Interviewer: The target is an acyl carrier protein from Betaproteobacteria.

Target sequence: MTTKIQSPASTSNTSIIAAPIVSKPNSVEQVSERIKFLLTKYLQEERHDFTEPIEDDMSFDYIGLDSLARVNLLVGLEKECGVSLDPTAAYDFVTVRALSEFVWSVVSGTPMDIKKVLEI

Starting minibinder: PPYFFFFLKRASSDRERLEILEDYYDEHRRIYDSQPEDVKPKLKELMDRLKERIEIVRKAISQ

In silico complex, binder last:
Amino acid sequence: MTTKIQSPASTSNTSIIAAPIVSKPNSVEQVSERIKFLLTKYLQEERHDFTEPIEDDMSFDYIGLDSLARVNLLVGLEKECGVSLDPTAAYDFVTVRALSEFVWSVVSGTPMDIKKVLEI
Amino acid sequence: PPYFFFFLKRASSDRERLEILEDYYDEHRRIYDSQPEDVKPKLKELMDRLKERIEIVRKAISQ
Repeated sequence: MTTKIQSPASTSNTSIIAAPIVSKPNSVEQVSERIKFLLTKYLQEERHDFTEPIEDDMSFDYIGLDSLARVNLLVGLEKECGVSLDPTAAYDFVTVRALSEFVWSVVSGTPMDIKKVLEI
Repeated sequence: PPYFFFFLKRASSDRERLEILEDYYDEHRRIYDSQPEDVKPKLKELMDRLKERIEIVRKAISQ
């Protein structure tokens, strides 16, 4: 196993470690894309009556997420972003944009600017 | 956390607030056992938060 330090080689193989790079978003925009992906999947599986493209300004009430759907969204985001999220986050940050900013603050370890996130 | 009270902003009274909270708690409790194992920890966290808030509102009503 002398090769693991050699990062450049055989690793390819067995290392799921590369996945952590894929699982961490690099920007708030990437977080938003993951939220939209998860929401699109939910809507395809559970709610066929919502056919609009998902936009950053949309609220989860407008999309029609019930409480269980919000828990599932958070669990999916924890997996996609490699973080732990407060169970009420999708009730605290009620739009795609606001939740994206919150999750990014958790991922990056930087404080969230509440005024910016909730700007009007 | 202060943001958890979003549900409560929509209620017009403590009685209505309690009904909303109890409905959410009961809904999640009823389906808990059928959820995937990777969802159960987060769902349990939410249910605990709801139960804490329910007790606070019940106390406020009884005063």

Designer: All structures and outcomes here are computed predictions, not measurements.

Interviewer: Does Y3Q+Q35E make the binder bind the target better?

Designer: No, it is predicted to bind worse. The binder's Tyr3, in the opening loop, rests against the target's Asp92, Phe93 and Ile114, while Gln35, in the loop after helix 2, touches the target's Leu68. The variant gives up an aromatic ring and adds a charge, and has no reliable placement. Either substitution could be responsible.

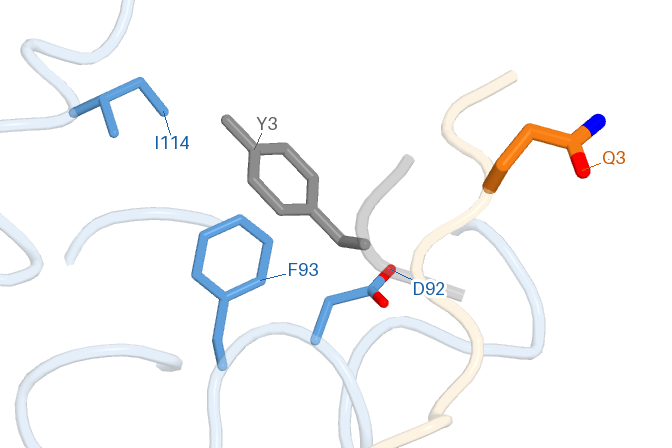
Y3Q overlaid on the earlier pose near Asp92, Phe93 and Ile114, with the old side chain gray, the new one orange and target residues blue. In every panel, a dashed line is a polar contact in that particular model; the description keeps to bonds found in a majority of the models.

Interviewer: If we introduce K42R+E45R, should we expect an improvement?

Designer: No, expect a steep decline. In binder helix 3, Lys42 lies against the target's Val71, Val75 and Pro87, forms a salt bridge with Glu78 and hydrogen-bonds to the Leu85 backbone. The binder's Glu45 also touches Pro87. With both arginines, the docking becomes uncertain. Arginine's broader tip may not fit where lysine does, though the charge reversal at 45 could matter too.

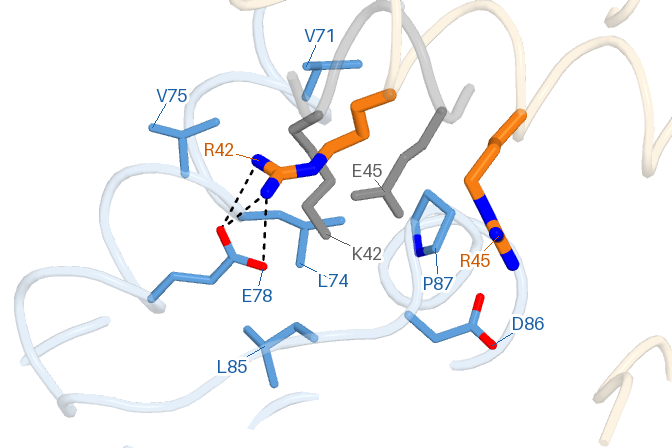
K42R+E45R near the target's Val71, Val75, Glu78, Leu85 and Pro87.

Interviewer: Does Y3F+F4L sacrifice binding strength?

Designer: Yes, predicted strength drops. In the opening loop, Phe3 keeps none of tyrosine's contacts consistently. The original Phe4 touches the target's Thr88 and makes a backbone hydrogen bond to Asp92, whereas Leu4 only grazes Tyr91 and Asp92. The loop seems to loosen, but I can't separate the substitutions.

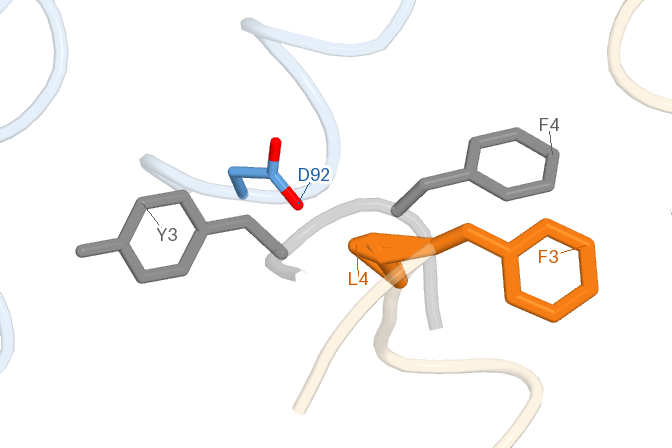
Y3F+F4L near the target's Asp92, with the old binder overlaid on the new pose.

Interviewer: Would Y24L hurt how this binder sticks?

Designer: Yes, it's predicted to hurt. Tyr24, in binder helix 2, rests against the target's Ser67. Leucine loses that contact and just brushes Tyr91, probably because it lacks the ring's reach.

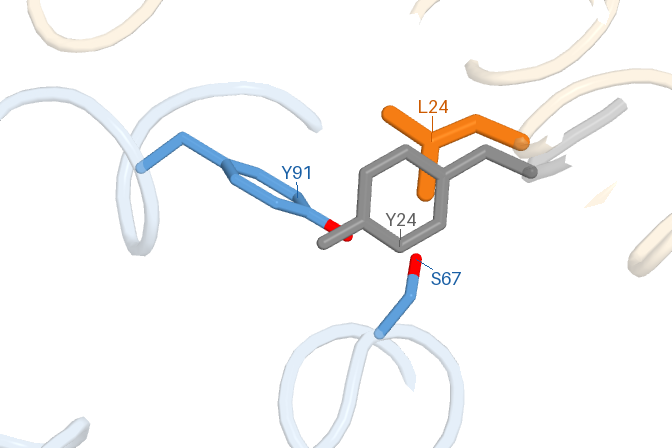
Y24L beside the target's Ser67 and Tyr91.

Interviewer: Would L43M compromise the binder's hold?

Designer: Yes, the modelled hold weakens. In helix 3, methionine touches the target's Val71 just as leucine does. Elsewhere, the binder's Glu27 gains a hydrogen bond to Ser67, and its Asp38 stops nestling against Lys79. These contacts don't clearly explain the decline.

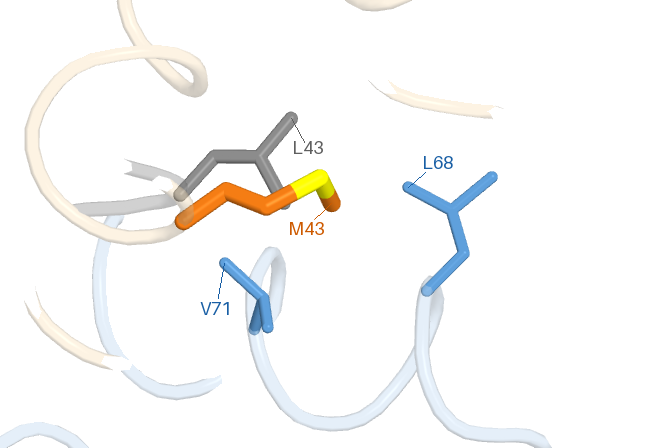
L43M near the target's Leu68 and Val71.

Interviewer: Is binding diminished in the H28F variant?

Designer: No, predicted binding is enhanced, and this becomes the current lead. His28, in helix 2, touches and hydrogen-bonds to the target's Ser67. Phenylalanine keeps the contact without the bond. The binder's Leu46 also gains contact with Thr88, while Asp38 eases away from Lys79 but keeps their salt bridge. A nonpolar ring may be worth more here than the hydrogen bond.

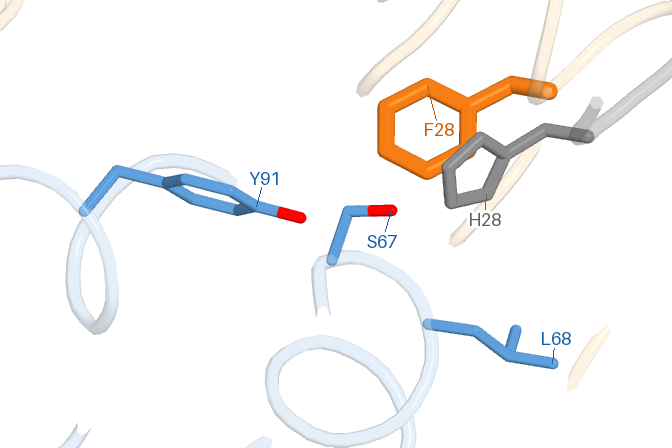
H28F near the target's Ser67, Leu68 and Tyr91.

Interviewer: With Phe28 carried forward, does Q35E alone improve binding?

Designer: No, predicted binding is much worse. The loop residue Gln35 lies against the target's Leu68, and with glutamate no dependable pose emerges. The side chains are similar in size, so the likely problem is the cost of stripping water from a charge beside a hydrophobic residue.

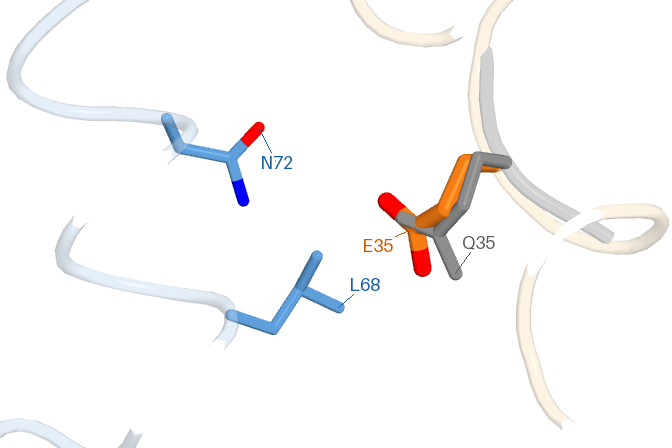
Q35E near the target's Leu68 and Asn72.

Interviewer: Should we expect an improvement from Y3W+Q35L?

Designer: No, expect a large decline. In the current lead, the binder's Tyr3 touches the target's Phe102, and Gln35 still meets Leu68. With these loop residues replaced, the binder finds no clear position. Tryptophan may be too bulky, or leucine may miss something glutamine's amide provides.

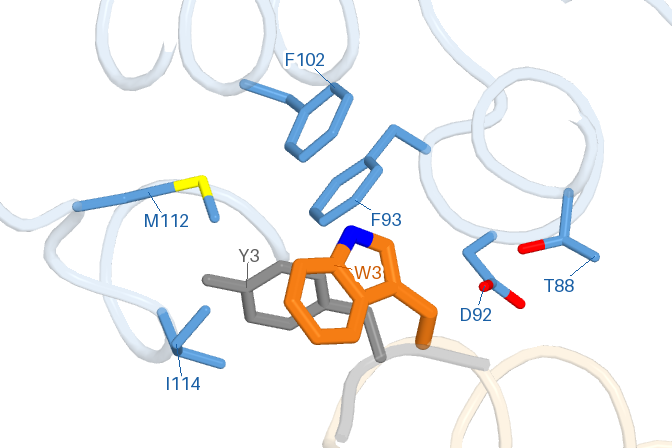
Y3W near the target's Asp92, Phe93, Phe102 and Ile114.

Interviewer: Does D38E+K42R cost binding strength?

Designer: Yes, a great deal in the prediction. The binder's Asp38, in the loop before helix 3, pairs with the target's Lys79, and Lys42 pairs with Glu78. Both charges are preserved, yet the docking turns unreliable. Longer side chains may misplace those charges. Arginine at 42 again accompanies a large loss, though again with another substitution.

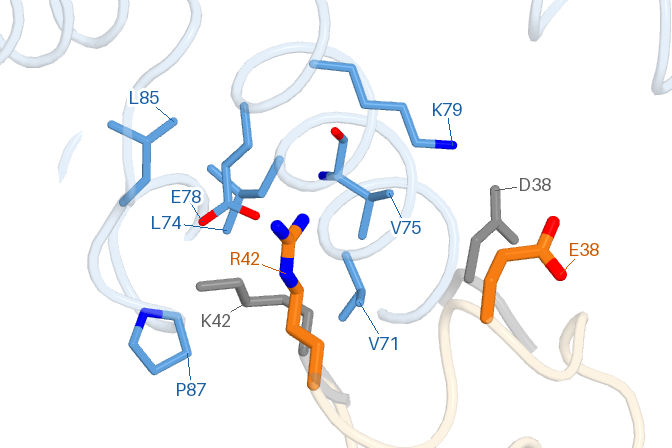
D38E+K42R overlaid on the earlier pose near the target's Glu78, Lys79 and Leu85.

Interviewer: Would Y24F+L46Y hurt how it sticks?

Designer: Yes, it's predicted to hurt badly. The binder's Tyr24 now touches the target's Ser67 and Tyr91, while Leu46, in helix 3, sits against Pro87, Thr88 and Tyr91. The variant has no trustworthy pose. Tyrosine may crowd the space at 46, but the hydroxyl lost at 24 could also contribute.

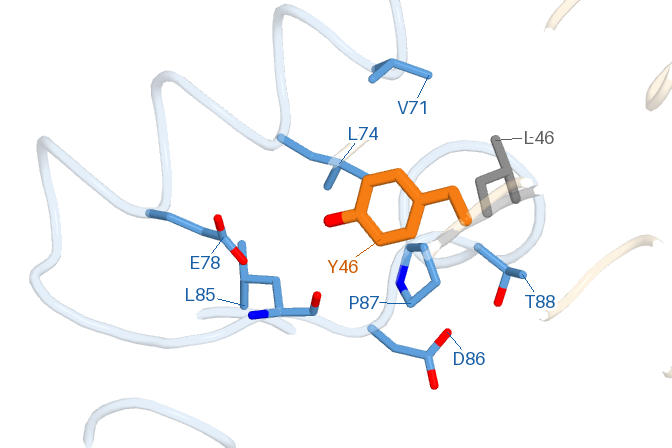
L46Y overlaid on the earlier pose near the target's Val71, Pro87 and Thr88.

Interviewer: Would F4R+F6L compromise the hold?

Designer: Yes, severely, according to the prediction. The binder's Phe6, in helix 1, lies against the target's Asp92 and Leu118. Leu6 instead takes over Phe4's Thr88 contact and backbone hydrogen bond to Asp92, leaving Arg4 without a consistent partner. The segment appears to slip along the target and leave Leu118 behind.

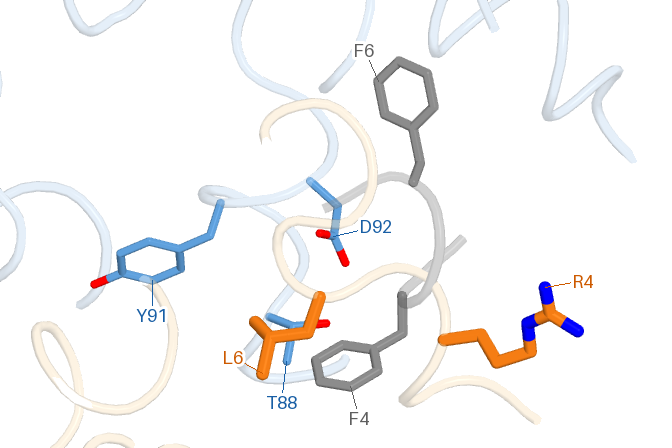
F4R+F6L near the target's Thr88, Tyr91 and Asp92, with the old binder overlaid on the new pose.

Interviewer: Is binding diminished with E45F?

Designer: Yes, predicted binding is greatly diminished. Glu45, in binder helix 3, leans on the target's Pro87. Aromatic rings often stack well on proline, but with phenylalanine the placement becomes doubtful. This spot may need a flexible, polar side chain.

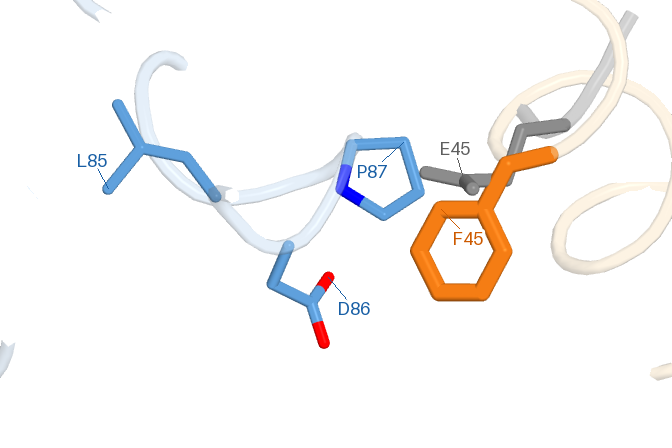
E45F overlaid on the earlier pose near the target's Leu85, Asp86 and Pro87.

Interviewer: Does I31Y+L46V make it bind better?

Designer: No, it is predicted to bind far worse. Ile31, in binder helix 2, touches the target's Leu68, and Leu46 meets Pro87, Thr88 and Tyr91. Enlarging one and shrinking the other leaves no settled pose. Tyrosine could be too large, or valine too short and less comfortable in a helix.

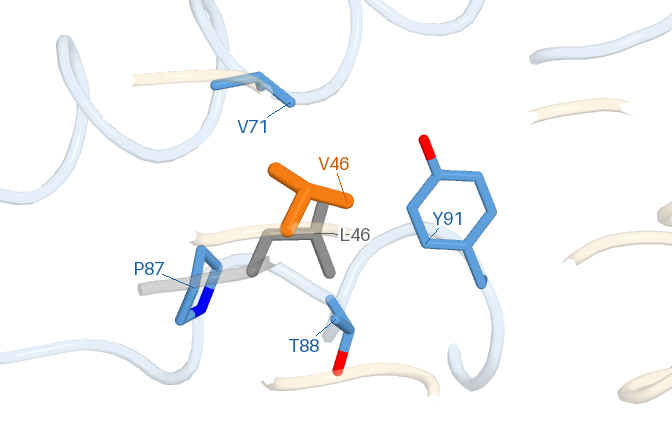
L46V near the target's Val71, Pro87, Thr88 and Tyr91.

Interviewer: If we introduce F4S+F6Y, should we expect an improvement?

Designer: Yes, a large improvement is expected, making this the current lead. In the opening loop, Ser4 hydrogen-bonds to the target's Thr88, replacing phenylalanine's contact there and its backbone bond to Asp92. In helix 1, Tyr6 keeps the contacts with Asp92 and Leu118 and adds its own backbone bond to Asp92. The binder's Tyr3 reaches Leu118 and Asp38 settles against Lys79 again, although Leu46 loses Thr88. A small polar residue may let the neighboring rings seat better, but the credit belongs to the pair.

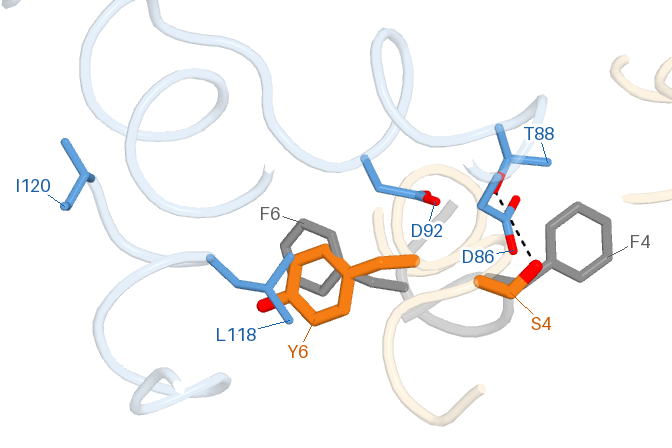
F4S+F6Y near the target's Asp86, Thr88, Asp92 and Leu118.

Interviewer: On that new lead, does L46F sacrifice strength?

Designer: Yes, predicted strength falls sharply. In helix 3, phenylalanine keeps leucine's contacts with the target's Pro87 and Tyr91 and adds Thr88. However, the binder's Tyr3 loses Leu118 and its Leu43 loses Val71. The larger ring may act as a wedge, gaining locally while displacing other parts of the interface.

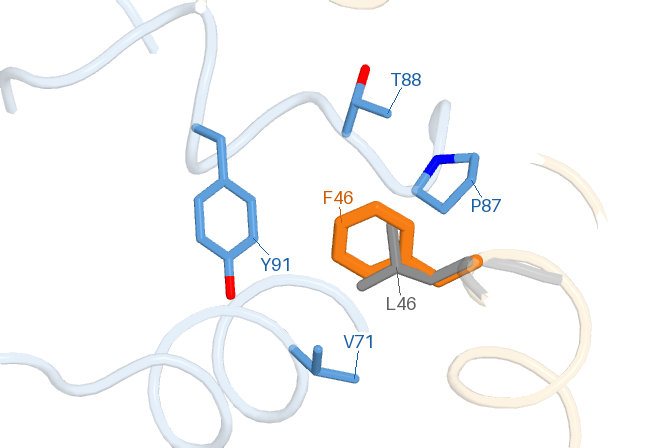
L46F near the target's Val71, Pro87, Thr88 and Tyr91.

Interviewer: Would Y24L hurt in this background?

Designer: Yes, it's predicted to hurt a lot. Tyrosine spans the target's Ser67 and Tyr91, while leucine only skims Ser67. The binder's Leu46 regains Thr88, but Tyr3 loses Asp86 and Leu118, and Ser4 loses its hydrogen bond to Thr88. The ring in helix 2 seems to help position even the opening loop.

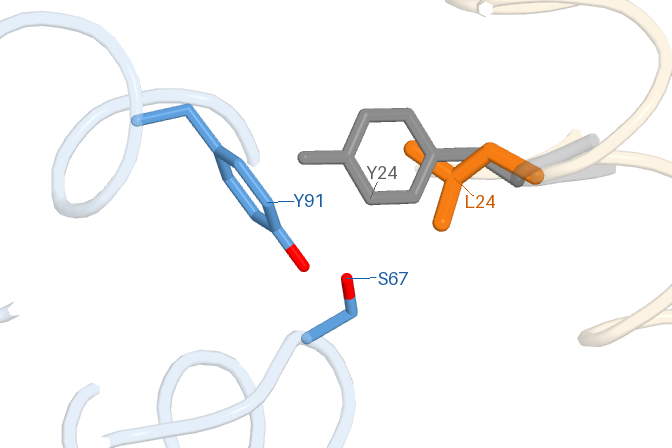
Y24L beside the target's Ser67 and Tyr91.

Interviewer: Would S4R compromise the hold?

Designer: Yes, the computed hold is much weaker. Arginine trades serine's hydrogen bond to the target's Thr88 for a salt bridge with Asp86, and the binder's Tyr3 loses Phe102. An exposed salt bridge often contributes little, and this one may not repay the disturbance to the loop.

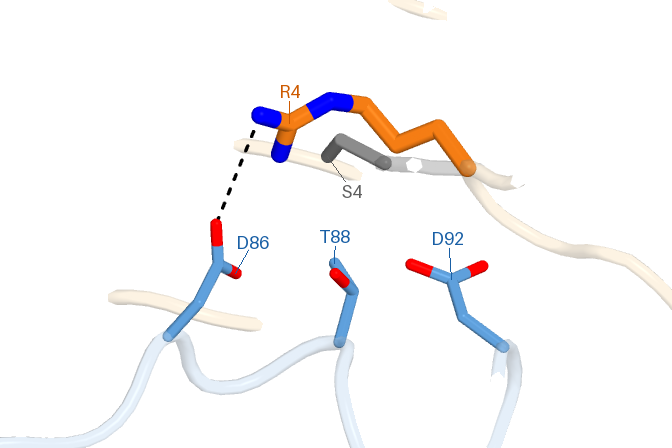
S4R near the target's Asp86, Thr88 and Asp92.

Interviewer: Is binding diminished if E45F goes into the current lead?

Designer: Yes, the predicted loss is large here too. Replacing the glutamate that touches the target's Pro87 again leaves the docking unresolved. That suggests a mismatch at this helix 3 position, whichever opening segment the binder has.

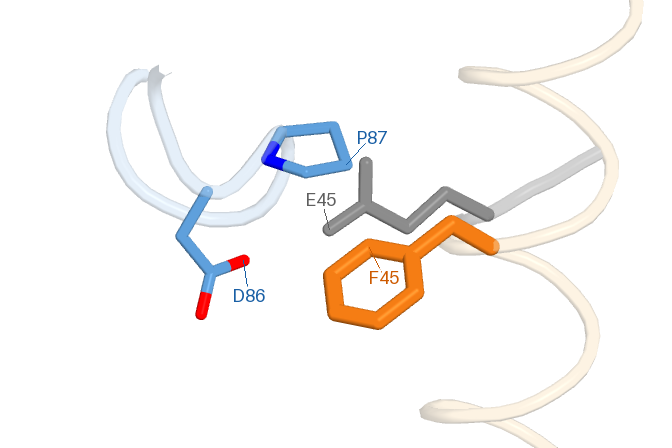
E45F near the target's Asp86 and Pro87.

Interviewer: Does Y6L make the binder bind better?

Designer: No, predicted binding is far worse. Leucine makes no lasting target contact, giving up Tyr6's contacts with Asp92 and Leu118 and its backbone hydrogen bond. The binder's Tyr3 loses Asp86 and Leu118, and Ser4 loses its bond to Thr88, although Arg49 picks up contact with Thr88. An aromatic ring in this part of helix 1 probably steadies the whole segment.

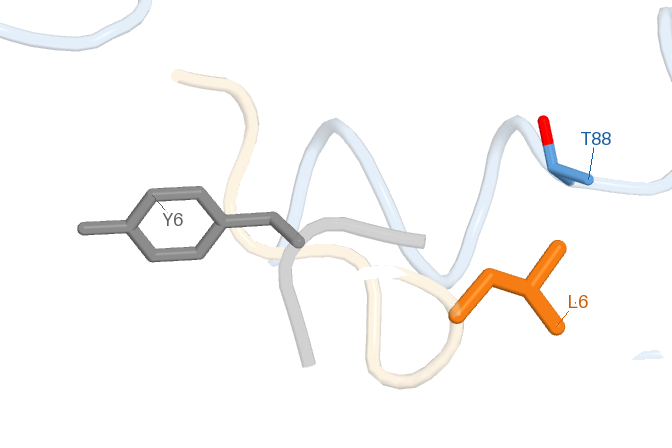
Y6L near the target's Thr88, with the old binder overlaid on the new pose.

Interviewer: Which design comes out best overall?

Designer: The one carrying F4S+F6Y+H28F. It is predicted to bind far better than the starting design, with a confidently modelled interface.

Final sequence: PPYSFYFLKRASSDRERLEILEDYYDEFRRIYDSQPEDVKPKLKELMDRLKERIEIVRKAISQ

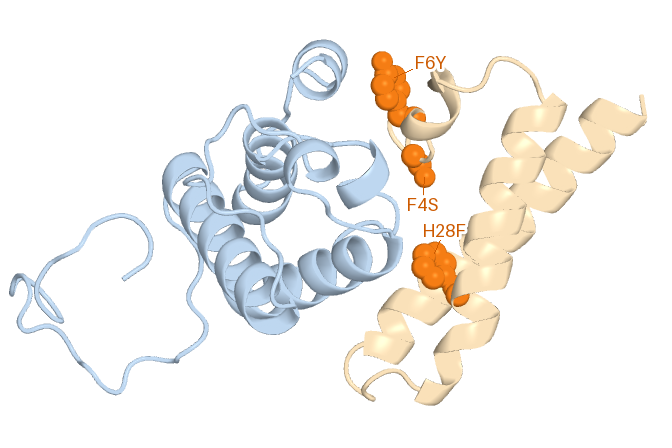
The final complex, with the target pale blue, the binder pale orange and the side chains changed by F4S+F6Y+H28F as orange spheres.

Interviewer: What does this target want from a binder?

Designer: The predictions favor an aromatic opening segment. The binder's Tyr3 covers the target's Phe93, Phe102 and Leu118, and backbone hydrogen bonds from Phe5, Tyr6 and Phe7 hold Asp92. Small, polar Ser4 beside Thr88 works well in combination with Tyr6.

Around the target's Ser67 and Leu68, they favor rings at binder positions 24 and 28, with Ile31 and neutral Gln35 against Leu68. In helix 3, they favor leucine at 43 and 46, facing Val71, Pro87 and Tyr91, and Glu45 beside Pro87. The best design also keeps its salt bridges, from the binder's Asp38, Lys42 and Arg49 to the target's Lys79, Glu78 and Asp86, respectively.

The predictions argue against leucine at 6 or 24, arginine at 4, glutamate at 35, methionine at 43 and phenylalanine at 45 or 46. Replacing Tyr3 or Lys42 also looks risky, though that evidence comes only from paired substitutions. Throughout, a new contact seems worthwhile only if the rest of the interface stays seated.